# A nanobody against Clostridium CheW, one design at a time

The target is the chemotaxis protein CheW from Clostridium, or possibly one domain of it: MDYEKILIFNIAGSEFAISIKEVHRILNQCHITFIPEKEYFIEGIIDYSDDVLNVINLAKLFSIEERDEEELTLIIVTKEDKKVALKTNGVSKIIDLNLENKKSIPQLAFEEGNFFSEVVKFEGKLVILLDIEKILRFA

The starting binder is a nanobody of 116 residues: QVQLQESGGGLVQAGGSLRLSCVASGRIDPDNLDVWFRQAPGKERKFVAAILLGPKHYAESVKGRFTISRDNAKNTVHLQMNSLKPEDTAVYYCHSEDLFSGPQYWGKGTQVTVSS

Structure prediction before any mutation:
Amino acid sequence: MDYEKILIFNIAGSEFAISIKEVHRILNQCHITFIPEKEYFIEGIIDYSDDVLNVINLAKLFSIEERDEEELTLIIVTKEDKKVALKTNGVSKIIDLNLENKKSIPQLAFEEGNFFSEVVKFEGKLVILLDIEKILRFA
Amino acid sequence: QVQLQESGGGLVQAGGSLRLSCVASGRIDPDNLDVWFRQAPGKERKFVAAILLGPKHYAESVKGRFTISRDNAKNTVHLQMNSLKPEDTAVYYCHSEDLFSGPQYWGKGTQVTVSS
């Protein structure tokens, strides 16, 4: 039985997932420098270990209304030496996901800018599994 | 057997707005993937917008002009189309799919015609 560790996190009241293999670090209380003339989903930048990383506002990317006064947690994700920060409202848990509870969404697989290419099912609910490669191509 | 029925199409001037509705004749799981597609004469069917749970995704050609939404109480998915252009002229189809159990549903389409 094949399993994958996934990190569950919150954005504006909705739950999302990423593979733990793609998580580099989780930061709280980080100062984001706002950059108003970038793409609509770029919240700004942060300084991280001599690098400058884009901060992706996933709520804007998914067209979800943001909530005031929610906690700020940045998840630094990485693949093949590329890094970006995801703006989130907190990490819920890490679970072992049975791979049979993961499904592709082929209708959207070829659409540029689409990040909900897979879903996972656990505890009777669906959660969108983010496509980190696609996110990194936008950053 | 669930059937989807689109409504709200018609003829509209460029720059105008239309609101499409897709009503299901029976219960649709609120966790279904709901998609609007469109097909212009002589062309392939193309993706317009999708909603899954809360998150939404739009084709680049309609971003900022179209908004997809779902009313679970009414078993209805909407497509608000603003700033319409002649190239938006097409038959618009709604689609709903249960990603894990498999039922898929398609509507018969509604014509949208945008005049110059």

The site on CheW includes a hydrophobic face around Phe16, Val119, Leu126 and Ile128, with Lys121 at its edge, and a stretch running from Lys103 to Asn114. Residues are numbered sequentially along each chain, not by an antibody scheme. Every structure and outcome here is a model's prediction, not a laboratory measurement.

## CDR2 and the hydrophobic face

The first design puts tryptophan in place of Leu52 and leucine in place of Tyr58, both in CDR2. Leu52 rests on the target's Ile128, while Tyr58 only grazes its Ser63. Predicted binding is diminished. Trp52 reaches further, to the target's Ile105, Phe110, Val119 and Leu126, but Leu58 makes no lasting contact and the binder's Leu99 leaves Val119. More contact need not mean a better fit, though either replacement could be responsible.

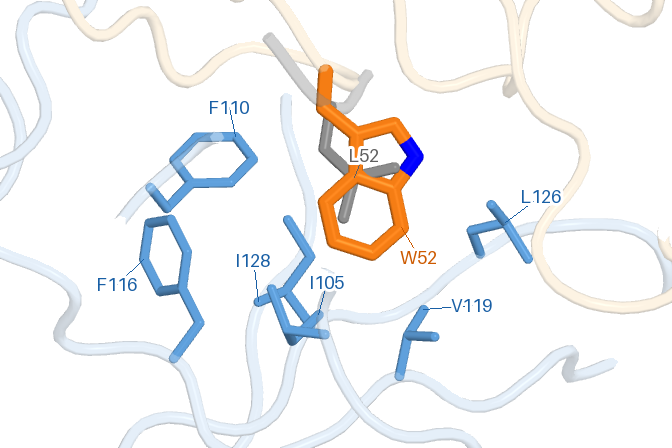
Tryptophan in place of Leu52 near the target's Ile105, Val119, Leu126 and Ile128, with the old side chain gray, the new one orange and target residues blue. In every panel, a dashed line is a polar contact in that particular model; the text goes by what most predictions agree on, which may be fewer bonds.

Next come alanine in place of Pro55, which touches the target's Phe16, Phe62, Ile64 and Ile128, and leucine in place of His57, which touches its Gly113 and Asn114. With both in the sequence, affinity is expected to be higher, and this design becomes the current lead. Both new residues reach the target's Phe116, and Leu57 also meets Leu108. Nonpolar side chains plausibly suit this greasy patch, but the credit belongs to the pair.

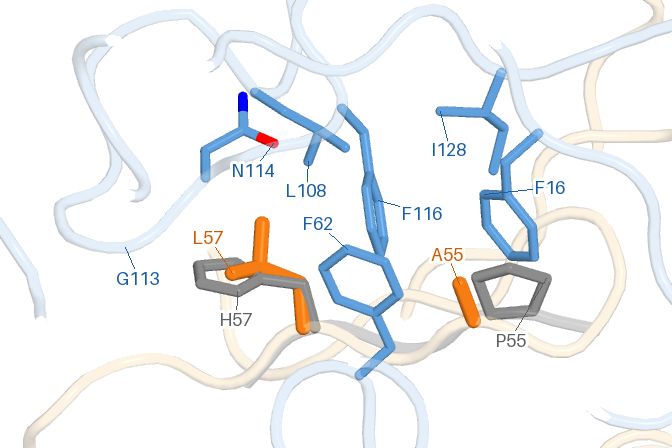
Alanine in place of Pro55 and leucine in place of His57, with the target's Phe16, Phe62, Leu108 and Phe116.

Glycine in place of Leu53 removes a side chain lying against the target's Leu126, Val127 and Ile128. The model says this likely enhances binding, so the replacement is kept. Gly53 itself hardly meets CheW, but the binder's Asp31 gains a salt bridge to the target's Lys121. A smaller, more flexible residue may let the loops settle better.

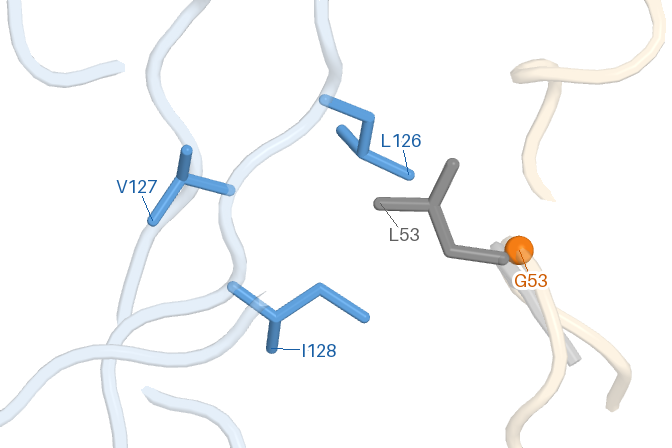
Glycine in place of Leu53, beside the target's Leu126, Val127 and Ile128.

## Around the target's Leu126 and Lys121

In CDR3, Phe100 spans the target's Lys103, Val119, Val120, Lys121 and Leu126. The binder with leucine in its place is a weaker predicted hit than the current lead. Leu100 keeps the other partners but loses Leu126, suggesting that the ring's reach matters.

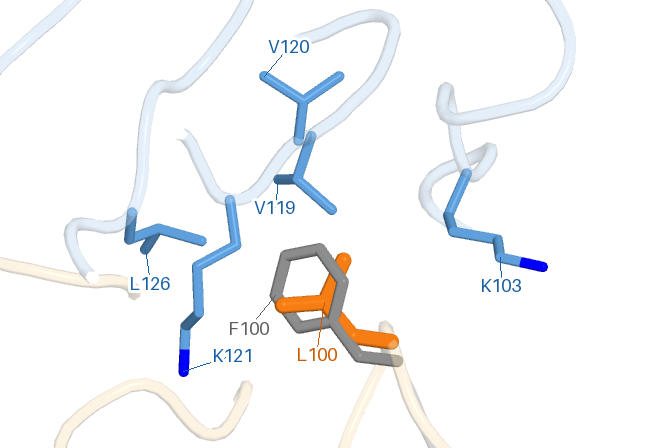
Leucine in place of Phe100, with the target's Lys103, Val119, Lys121 and Leu126.

Another design has valine in place of Leu52, which now touches the target's Leu126 and Ile128, and threonine in place of Tyr58, which skims its Ser63. This variant is likely to bind far less avidly than the current lead. Val52 retains only Ile128, the binder sits differently, and the salt bridge to Lys121 disappears. Valine may be too short, although the loss of Tyr58 could also contribute.

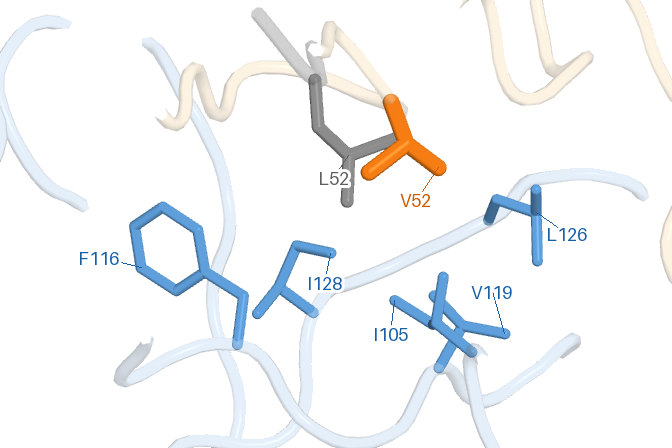
Valine in place of Leu52, near the target's Leu126 and Ile128.

The binder is next altered by proline in place of Phe100, the ring lying across the target's Val119 and Leu126. Its modelled grip is loosened. Pro100 touches only the target's Lys103 and Lys121, and the binder moves on the site. Proline probably cannot cover the hydrophobic surface, and it constrains the backbone too.

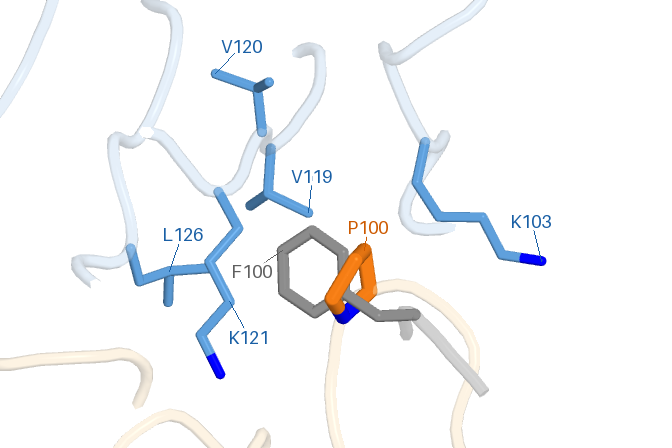
Proline in place of Phe100, with the target's Lys103, Val119, Lys121 and Leu126.

Here tryptophan in place of Asp31 is examined, removing a CDR1 residue that touches the target's Leu126 and pairs with its Lys121. Computed binding is diminished. Trp31 touches both, but it has no charge to offer the lysine, and its bulk apparently does not compensate.

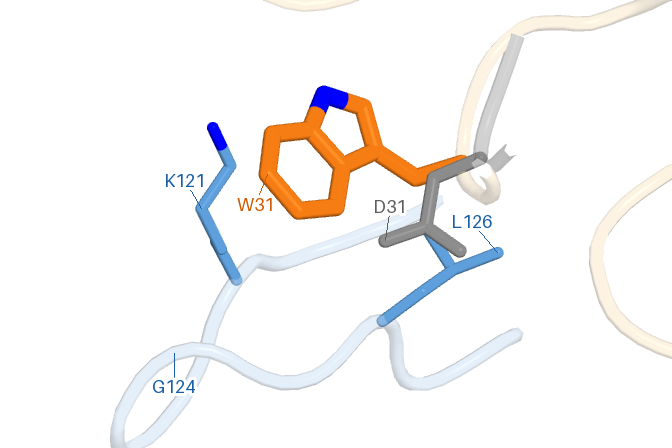
Tryptophan in place of Asp31, beside the target's Lys121 and Leu126.

## Near the target's Gln107

Glu97 in CDR3 merely brushes the target's Pro106 in the current lead. Once aspartate takes its place, predicted affinity is higher, and this design is carried forward. Asp97 hydrogen-bonds to the target's Gln107, and the binder's Leu33 and Phe37 close around that glutamine. The shorter acid seems to seat Gln107 well enough to outweigh losing the salt bridge from Asp31.

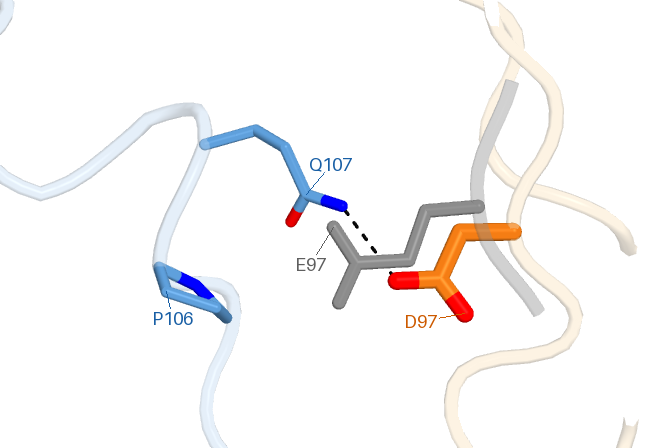
Aspartate in place of Glu97, with the target's Pro106 and Gln107.

Methionine in place of Asp34 changes a CDR1 residue with no persistent target contact. According to the model, it likely diminishes binding greatly. Met34 does not engage CheW either, so its contacts offer no explanation. Asp34 may help shape the binder's loops.

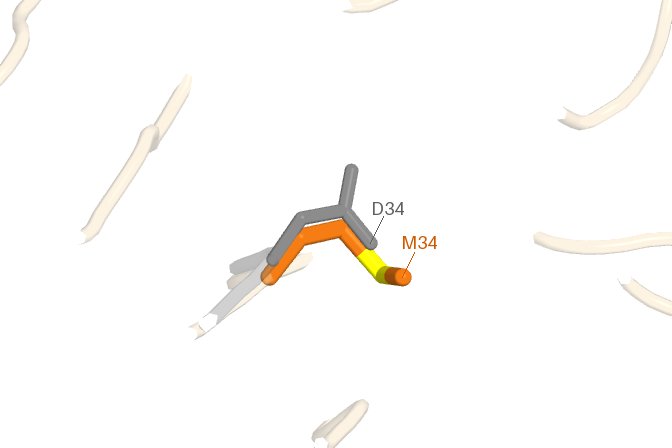
Methionine in place of Asp34, with no target residue close enough to show.

The binder with tyrosine in place of Leu33, a CDR1 neighbor of the target's Gln107, is predicted to be a much weaker hit. Tyr33 meets the target's Ile105 instead, and the backbone hydrogen bond from the binder's Lys56 to the target's Phe62 is lost. The large ring may disturb the fit well beyond its own position.

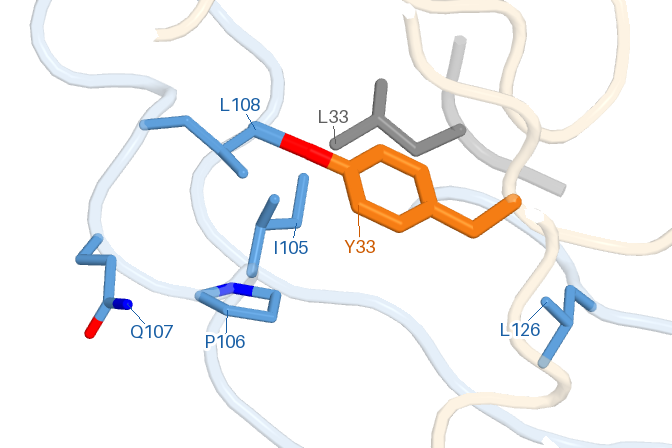
Tyrosine in place of Leu33, near the target's Ile105 and Gln107.

The following design combines tryptophan in place of Leu52, which lies on the target's Leu126 and Ile128, with aspartate in place of His95, a CDR3 residue hydrogen-bonded to its Gln107. It is likely to bind far less avidly than the current lead. The model finds no reliable placement for this binder, so no new contacts can be read and neither replacement can be singled out.

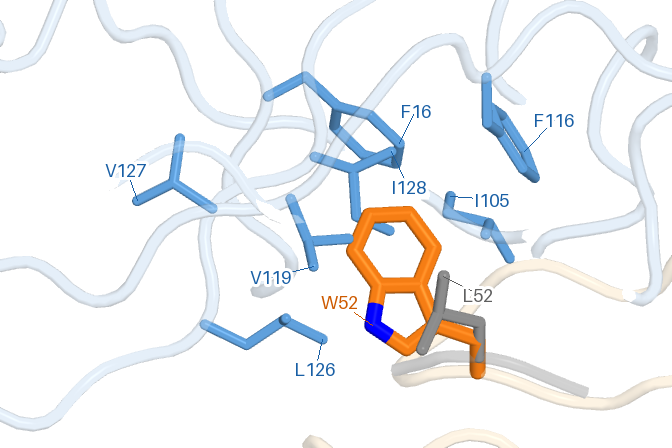
Tryptophan in place of Leu52, overlaid on the current lead's pose near the target's Phe116, Leu126 and Ile128.

Valine in place of His95 and tyrosine in place of Phe100 alter a partner of the target's Gln107 and the ring covering its Leu126. The predicted grip is greatly loosened. Tyr100 hydrogen-bonds to the target's backbone from Val119 to Lys121 but leaves Leu126. Val95 loses hold of Gln107, as do the binder's Leu33 and Phe37. The new bonds apparently cannot offset these combined losses.

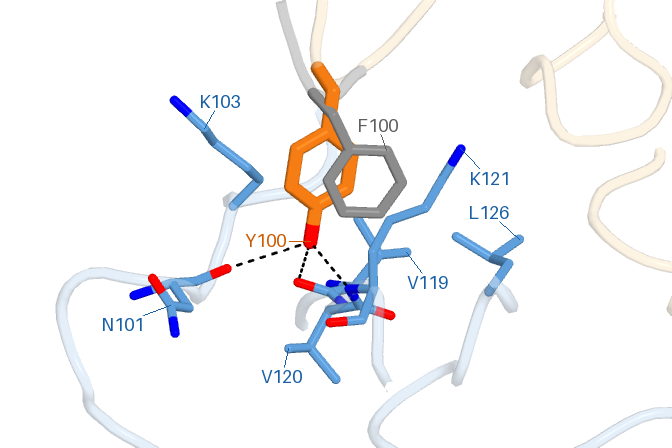
Tyrosine in place of Phe100, with the target's Val119, Val120, Lys121 and Leu126.

Now consider leucine in place of Val35, a CDR1 residue just within reach of the target's Gln107. Modelled binding is sharply diminished. Leu35 presses against Gln107 while the binder's Leu33 comes away from it, which suggests there is little spare room here.

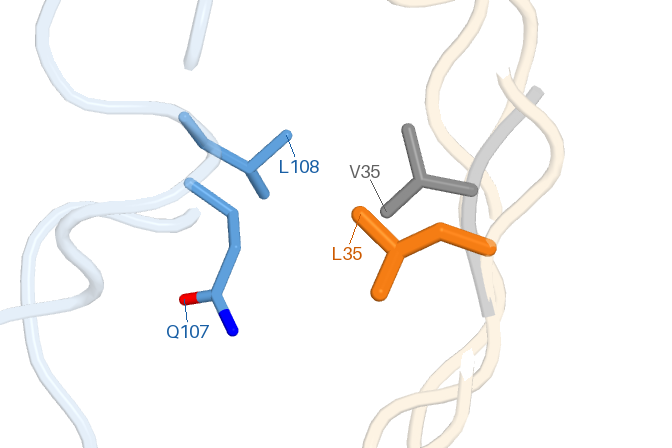
Leucine in place of Val35, beside the target's Gln107 and Leu108.

## CDR2 between the target's Ser14 and Asn114

Threonine in place of Gly54, whose backbone hydrogen-bonds to the target's Ser14, comes with tyrosine in place of Ala55, which touches its Ile64 and Phe116. Affinity is expected to be far lower. Tyr55 bonds to the backbone of the target's Glu15 and Leu126, but the Ser14 bond goes, the binder is displaced, and its Leu33 and Phe37 release Gln107. Together the larger residues probably crowd this turn.

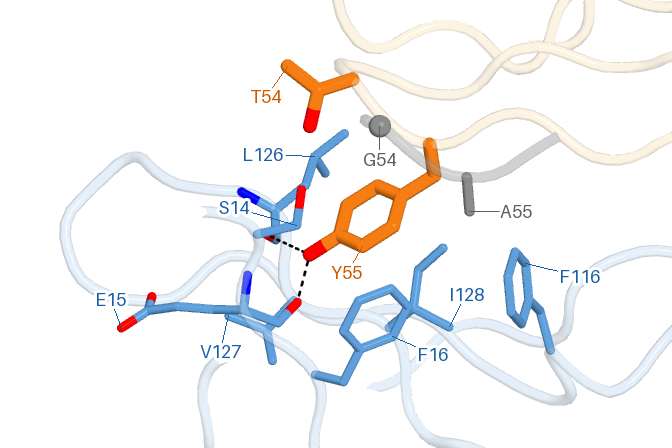
Threonine in place of Gly54 and tyrosine in place of Ala55, with the target's Ser14, Glu15, Phe16 and Leu126.

Another pair is alanine in place of Gly53, which is only loosely near the target's Ser14 and Leu126, and threonine in place of Leu99, a CDR3 residue resting on its Val119. The model indicates that this likely diminishes binding. Ala53 forms a backbone hydrogen bond to Ser14, while Thr99 only skims Val119. Lost hydrophobic contact is a plausible cause, though alanine may share the blame.

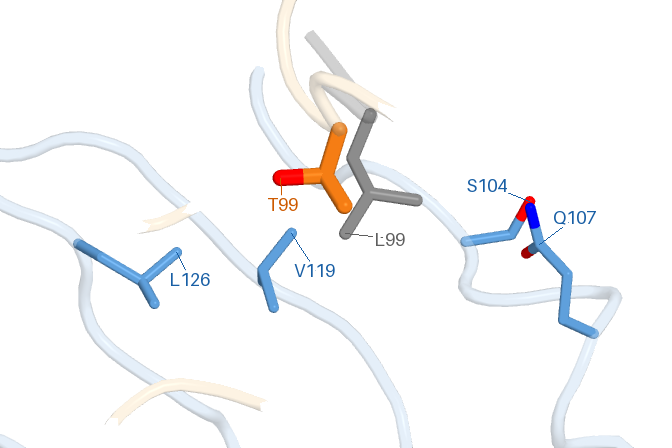
Threonine in place of Leu99, near the target's Val119 and Leu126.

Leu57 touches the target's Leu108, Gly113 and Asn114. The binder with tyrosine in its place is a far weaker computed hit. Tyr57 hydrogen-bonds to the target's backbone from Glu112 to Asn114 but gives up Leu108, and the binder's Leu33 and Phe37 part from Gln107. Accommodating the ring may pull the binder out of its preferred seat.

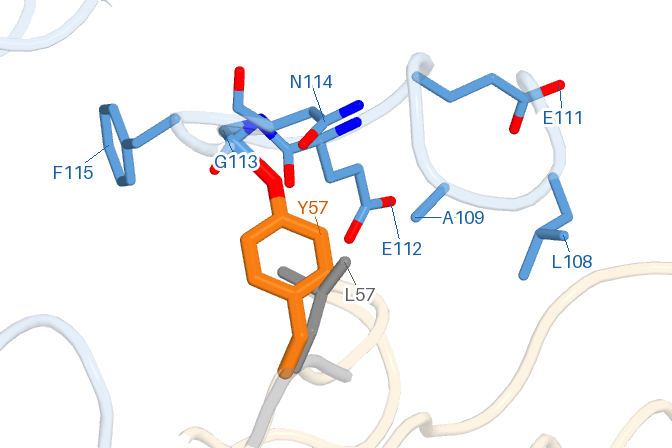
Tyrosine in place of Leu57, with the target's Leu108, Glu112, Gly113 and Asn114.

Glutamate in place of Gly54 and valine in place of Leu57 change the residues that meet the target's Ser14 and Leu108, respectively. This variant is likely to bind much less avidly than the current lead. Glu54 loses the Ser14 bond, Val57 touches only the target's Phe116, and contacts with Gln107 again thin out. Either a crowded turn or valine's short reach could be at fault.

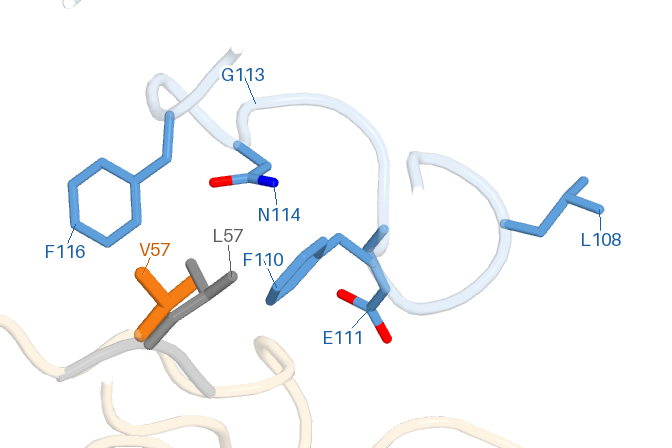
Valine in place of Leu57, near the target's Leu108, Asn114 and Phe116.

## What this target wants from a binder

The best design carries Gly53, Ala55, Leu57 and Asp97. It is predicted to bind far better than the start, with a confidently modelled interface: QVQLQESGGGLVQAGGSLRLSCVASGRIDPDNLDVWFRQAPGKERKFVAAILGGAKLYAESVKGRFTISRDNAKNTVHLQMNSLKPEDTAVYYCHSDDLFSGPQYWGKGTQVTVSS

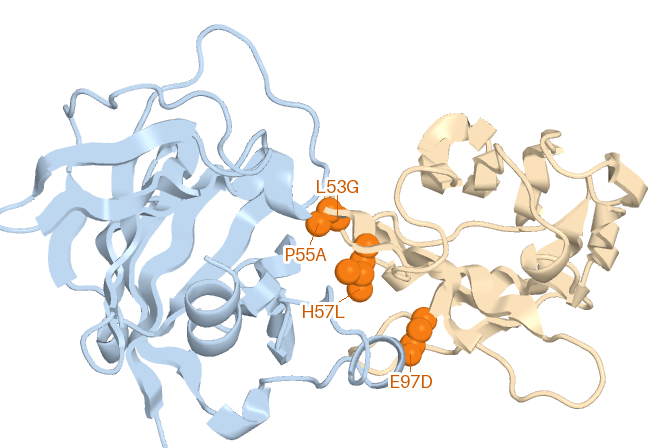
The final complex, with the target pale blue, the binder pale orange and side chains that differ from the start as orange spheres.

The predictions favor nonpolar side chains on the target's hydrophobic face, with the binder's Leu52 on Leu126 and Ile128, Leu99 on Val119, and the ring of Phe100 reaching Leu126. In CDR2 they favor small residues at positions 53 to 55 and leucine at 57 against the target's Leu108. The backbones of the binder's Gly54 and Lys56 bond to the target's Ser14 and Phe62.

Around the target's Gln107, the preferred arrangement has the binder's His95 and Asp97 supplying hydrogen bonds, with Leu33 and Phe37 alongside. Acidic CDR1 residues suit the edge near the target's Lys121, whose salt bridge comes from Asp29 in the final design.

The predictions argue against extra bulk at binder positions 31, 33, 35 and 57, against smaller side chains at 100, and against methionine at 34, even though Asp34 makes no steady contact. Judge each replacement by the whole interface, because new local contacts often come at the cost of others.